# A minibinder interface on a HAD family hydrolase

The target is a HAD family hydrolase from Oscillospiraceae, possibly a single domain of the full protein. The site is a mostly helical surface of mixed hydrophobic and charged residues, bordered by loops.

Target sequence: MLNYGMVIDLKKYKLIMSDLDNTLLPIYTQERFVEIWFRDISEKFSAYGLDPVRAAGAVNQGVRAMLYNESGRKNIEVFYEEVEKISGYTREQIEPPTMDYYTSTFGNVYDITLPNPYAVRIAELMKEKAVYAVVATMPVFMKEAVHMRMGWVGLTPEMFDHITTADTSSYCKPNPLYFQEILDRFGVKPEEALMIGNDVREDMQPCKTLGVDVFLVTDHIITHDLPYDEFRQGKYEDLVEFLEAL

Starting design, a 65-residue minibinder: MSEELLEKLKKMSLEELEKFSDEVFDDWLKNHPNGFDPSDPDAVEEFEFVISVNAYLLARLFSRR

All structures and binding outcomes here are computational estimates, and none has been measured. Each round makes replacements in the binder and compares the result with the baseline, the best design so far.

## Around target R64 and Y68

Round 1 introduces E18V/S63F, and the predicted interaction weakens. Binder E18, on helix 2, forms a salt bridge with target R64 and a hydrogen bond with target Y68, and valine can make neither. On helix 3, F63 gains packing against target Q30, F33 and V34, which apparently does not compensate.

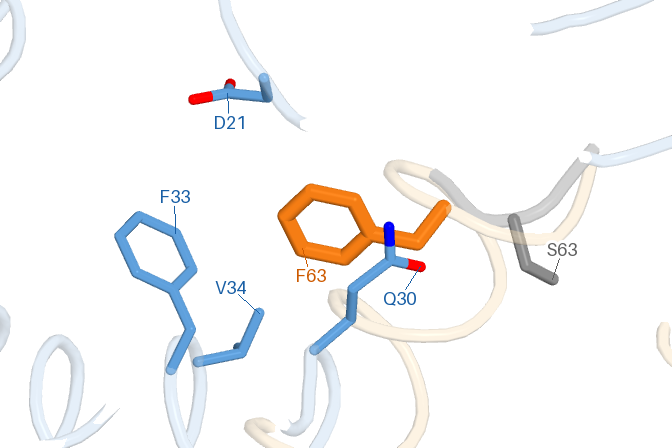
S63F near target Q30, F33 and V34, with the old side chain gray, the new one orange and target residues blue. Here and below, any dashes link polar atoms that lie close in one sampled model; the text counts only contacts that most of the models share.

Carrying L14K/E18K/E48K, the round 2 design is predicted to bind far more weakly than the baseline. It has no reliable modelled pose. Binder L14 only grazes target Y68, but E18 and E48 pair with target R64 and R39, so lysines there plausibly turn attraction into repulsion.

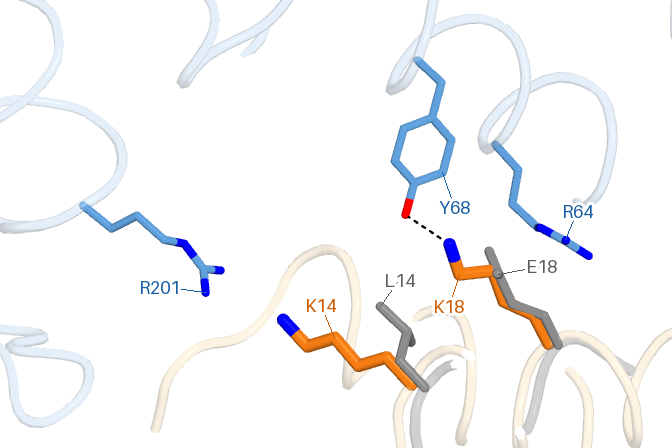
E18K and L14K near target R64, Y68 and R201.

Round 3 tries E18Q/A59R/L61Q, and predicted binding deteriorates sharply. Again no pose is trustworthy. Position 18 loses its charge, a long arginine replaces the alanine against target E31, and a polar amide replaces the leucine on target R64 and L67. Any of these could be responsible.

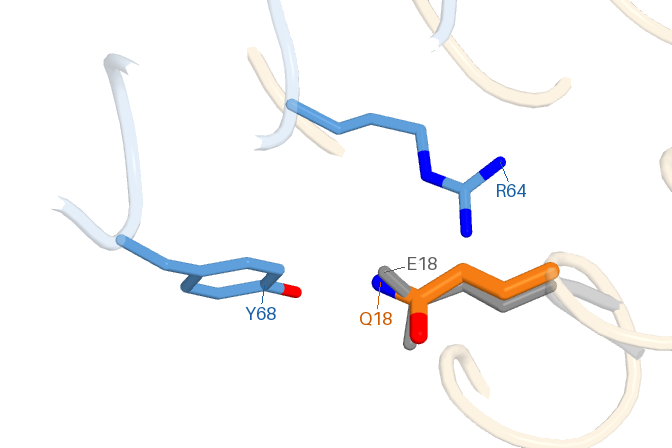
E18Q near target R64 and Y68, with the variant laid onto the earlier design's pose.

## The target face from Q30 to V63

Once F25L/A55I is in the sequence in round 4, expected affinity is higher. On helix 3, I55 keeps alanine's contacts with target V34 and E35 and also reaches F38, likely filling spare hydrophobic space. On helix 2, L25 trades target R54 and I86 for V53 while staying on G57. Binder W28 gains a hydrogen bond to target D51, although E18 loses its salt bridge. Both replacements enter the baseline.

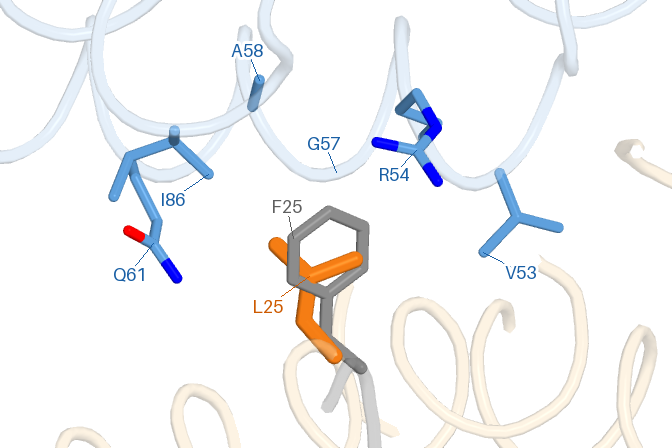
F25L among target V53, R54, G57 and I86.

With P33K/F36M/F62L, round 5 ranks far below the baseline in predicted binding. Binder F62 rests on target V63, L67 and V140, whereas the smaller leucine makes only glancing contacts. In the binder's loop, M36 gives up the packing on target P52, and position 33 stays peripheral. Losing two aromatic contacts is a plausible cause.

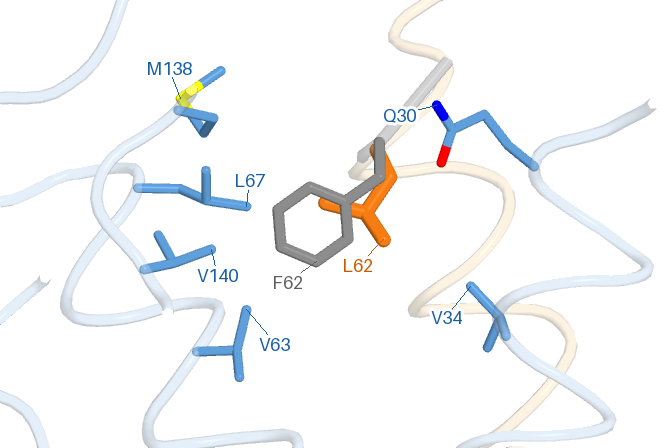
F62L near target V63, L67 and V140.

With L58I/A59N introduced in round 6, predicted affinity holds about steady. Binder I58 keeps leucine's contacts with target V34, W37, N60 and V63 but loses F38. Binder N59 adds hydrogen bonds to target Q30, with no evident net benefit. The baseline stays.

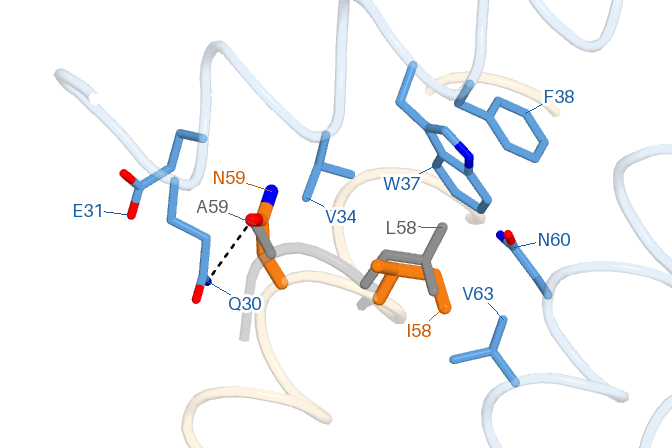
L58I and A59N near target Q30, V34, W37 and V63.

Round 7 introduces L58E/S63T/R64T, and the modelled interaction weakens. Binder E58 occupies much the same place as leucine, putting a charge against hydrophobic target V34, W37 and V63, which is probably costly. Binder T63 packs against target Q30 and forms a backbone hydrogen bond with H224, while binder position 64 remains marginal.

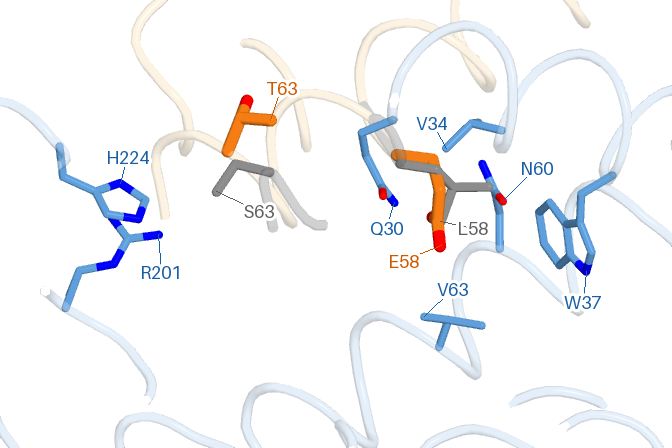
L58E and S63T near target Q30, V34, W37, V63 and H224.

Carrying E48D/N54Q/S63L, the round 8 design is expected to be a weaker binder than the baseline. The shorter D48 loses the salt bridge to target R39. Binder Q54 still hydrogen-bonds to target N60 but no longer packs against it, and L63 shifts its backbone bonding from target Q30 to R201 and H224. These effects cannot be separated.

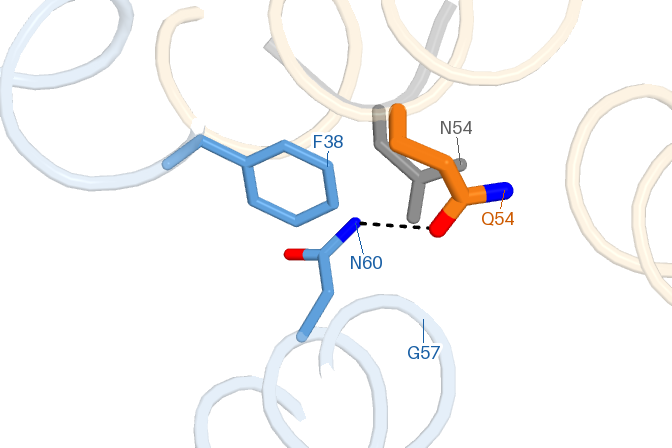
N54Q near target F38, G57 and N60.

## Helix 3 from target V53 to E31

Round 9 tries L29I/E48Q/V50I/I51Y, and predicted binding improves. Binder Y51 keeps the packing on target F38 and R39, and its hydroxyl allows a new hydrogen bond to the backbone of target E35. Binder I29 adds target I86 to its contact with R54, and I50 stays on target V53. Binder Q48 has no lasting contact, so the bridge to target R39 appears dispensable. All four are carried forward.

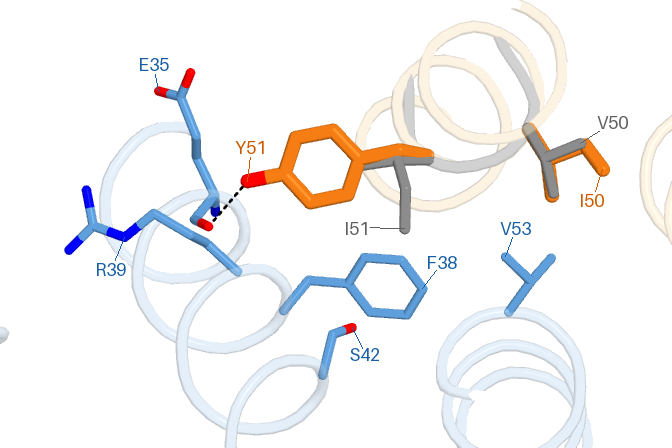
I51Y and V50I near target E35, F38, R39 and V53.

Once I50R/A59M is in the sequence in round 10, expected affinity is much lower. Binder R50 still touches target V53, and M59 adds target V34 to its contact with E31, so the contacts do not explain the drop. A charge beside valine, or crowding at position 59, may contribute.

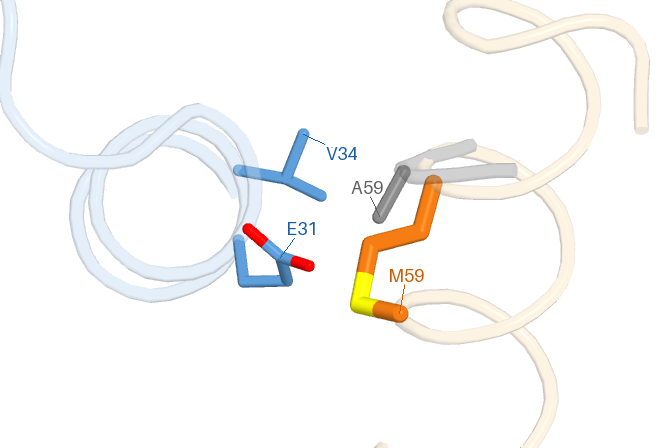
A59M near target E31 and V34.

With F36N/I50M/I55M/L61K, round 11 ranks far below the baseline in computed binding. No dependable pose emerges. Four packing residues change together: the ring on target P52 disappears, flexible methionines replace the isoleucines on target V53 and F38, and a lysine takes the position beside the positively charged target R64.

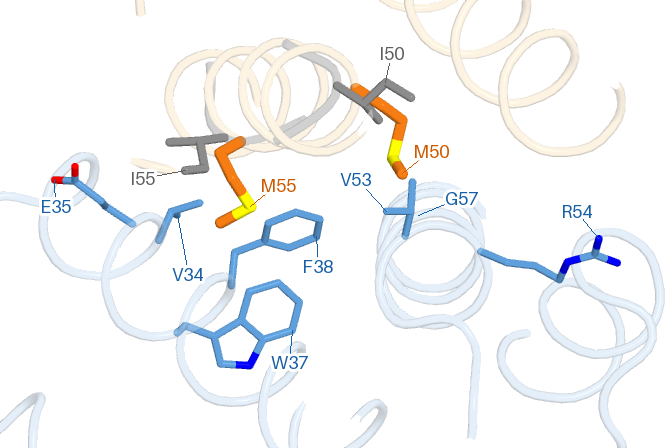
I55M and I50M near target V34, F38 and V53, with the variant laid onto the earlier design's pose.

With L58I/A59N introduced again in round 12, predicted affinity rises. Binder I58 keeps the same partners as leucine, while N59 hydrogen-bonds to target Q30 and packs against E31 and V34. Binder Y51 and N54 each lose a hydrogen bond. The pair was neutral in round 6, so its value seems to depend on the surrounding sequence. Both replacements join the baseline.

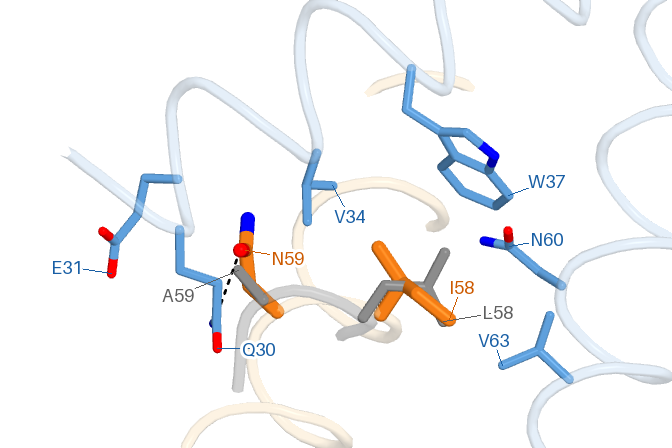
L58I and A59N near target Q30, E31, V34 and W37.

Round 13 introduces F20Y/F47K/R64E, and the modelled interaction strengthens. Binder K47 keeps the contact with target V53 and adds a salt bridge to target E43, a good use of lysine's hydrocarbon stem and charged tip. Binder Y20 makes no stable contact, and E64 only brushes target R201, though removing a positive charge there may help. All three are carried forward, with no individual effect established.

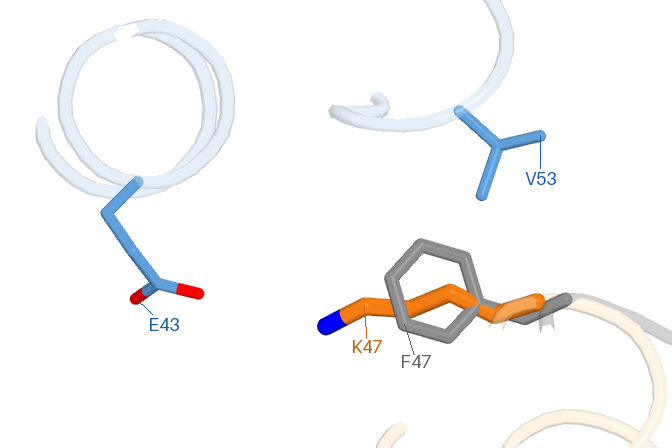
F47K near target E43 and V53.

## The flanks at target L67 and P52

Carrying D22E/L61F, the round 14 design is predicted to bind more weakly than the baseline. On helix 2, the longer E22 keeps the salt bridge to target R64 but loses aspartate's hydrogen bond to target Q61. Binder F61 stays on target R64 and trades Y68 for L67. Both positions may be sensitive to side-chain size.

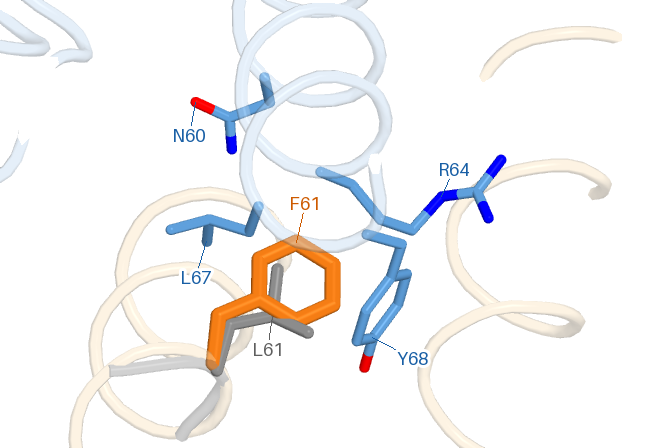
L61F near target R64, L67 and Y68.

Round 15 tries K47R/R65A, and predicted binding holds roughly steady. Binder R47 stays on target V53 without the bridge to E43. At the binder's C-terminus, alanine keeps only target Y68, giving up L67, a hydrogen bond to the K173 backbone and a salt bridge with E202. Relief of repulsion from target R201 may offset this. Neither replacement is kept.

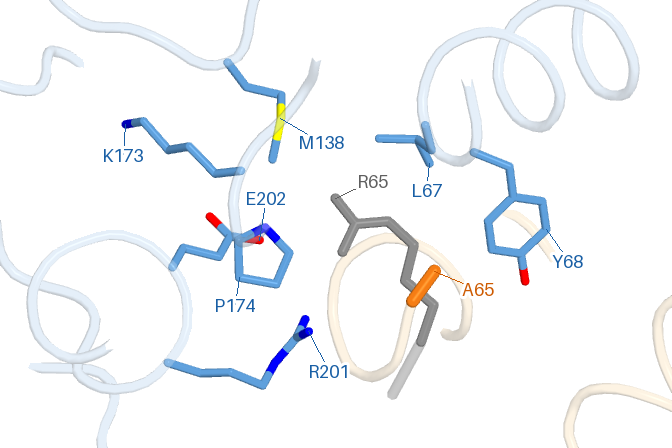
R65A near target Y68, K173, R201 and E202.

Once I29L/I58L/S63T is in the sequence in round 16, expected affinity is essentially unchanged. The leucines keep the same partners as the isoleucines, and T63 moves a backbone hydrogen bond from target R201 to H224. This hints that N59 mattered more than I58 in round 12. The baseline stays.

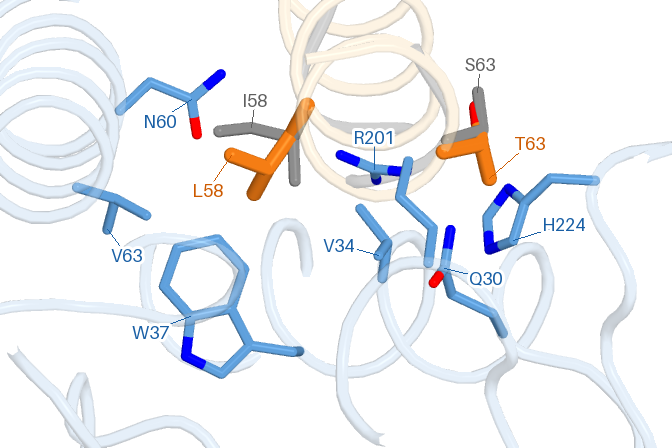
I58L and S63T near target V34, W37, R201 and H224.

With I29V/G35H/L61Y, round 17 ranks far below the baseline in predicted binding. Yet contacts grow: V29 adds a backbone hydrogen bond to target R54, H35 reaches target D51, R54 and Y89, and Y61 adds target L67. Binder E18 does lose its hydrogen bond to target Y68. The contacts explain little, but replacing glycine may strain the loop, and a ring at position 61 may crowd its neighbors.

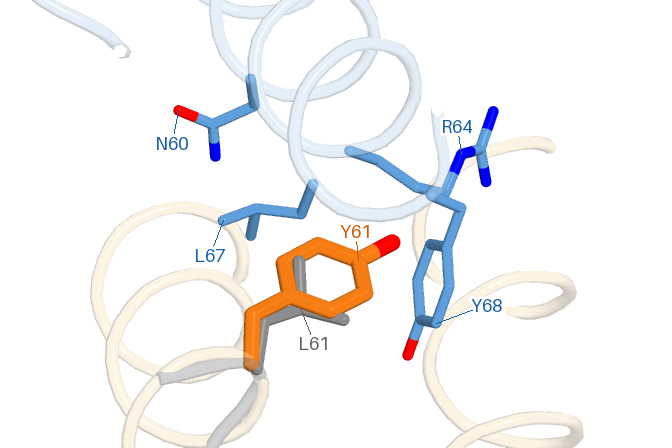
L61Y near target R64, L67 and Y68.

With L25I/F36Y/R65L introduced in round 18, predicted affinity stays about level. Binder I25 remains on target G57, and Y36 preserves the ring on target P52. Binder L65 packs against target L67 and Y68 without arginine's salt bridge, again suggesting that the bridge is optional. None is kept.

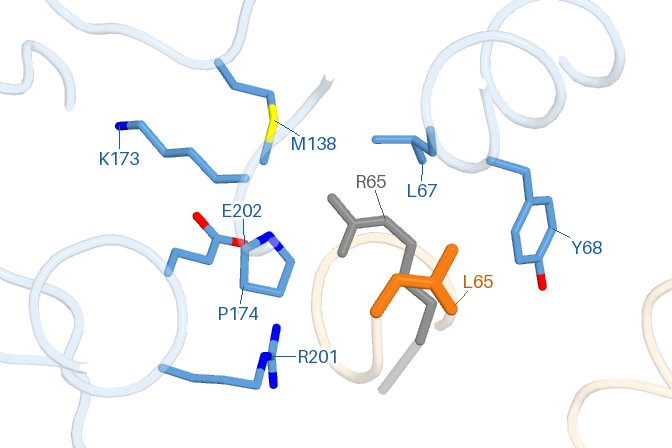
R65L near target L67, Y68, R201 and E202.

## The whole interface

The best design comes from round 13 and combines the replacements of rounds 4, 9, 12 and 13. It is predicted to bind far better than the start, with a confidently modelled interface.

Final sequence: MSEELLEKLKKMSLEELEKYSDEVLDDWIKNHPNGFDPSDPDAVEEKQFIYSVNIYLINRLFSER

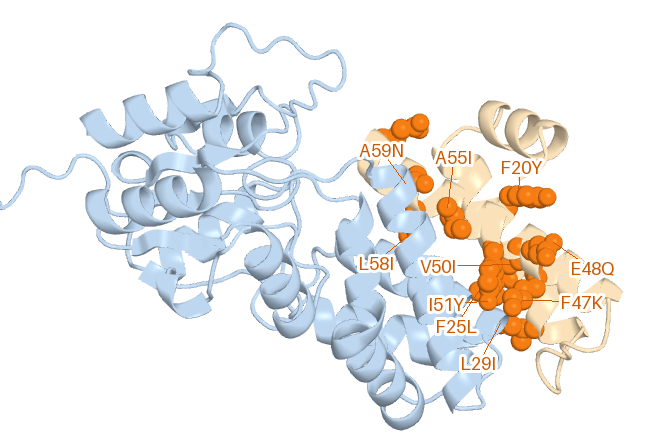
The final complex, with the target pale blue, the binder pale orange and side chains that differ from the start as orange spheres.

## What the predictions favor

Every round changes several residues, so these preferences are inferences. The predictions favor a largely hydrophobic helix 3 face over target V34, W37, F38, V53, V63 and L67. On the binder, that means isoleucine at 50 and 55, tyrosine at 51, leucine or isoleucine at 58 and phenylalanine at 62. Leucine suits position 61, where every design with a polar or aromatic replacement fares worse.

Around this core, they favor acidic E18 and D22 facing target R64, Y68 and Q61, with asparagine at 54 beside target N60 and at 59 beside target E31. Binder W28 lies against target D51 and V53, and an aromatic residue at 36 covers target P52. Leucine or isoleucine serves at 25 and 29, and lysine or arginine at 47. Position 65 is tolerant, and 48 needs no charge.

The models argue against removing the acid at 18, placing a charge at 50 or 58, putting long side chains at 59 or bulky ones at 63, and replacing G35 with histidine. Extra contacts alone are a poor guide, since several designs gain them and are still predicted to bind more weakly.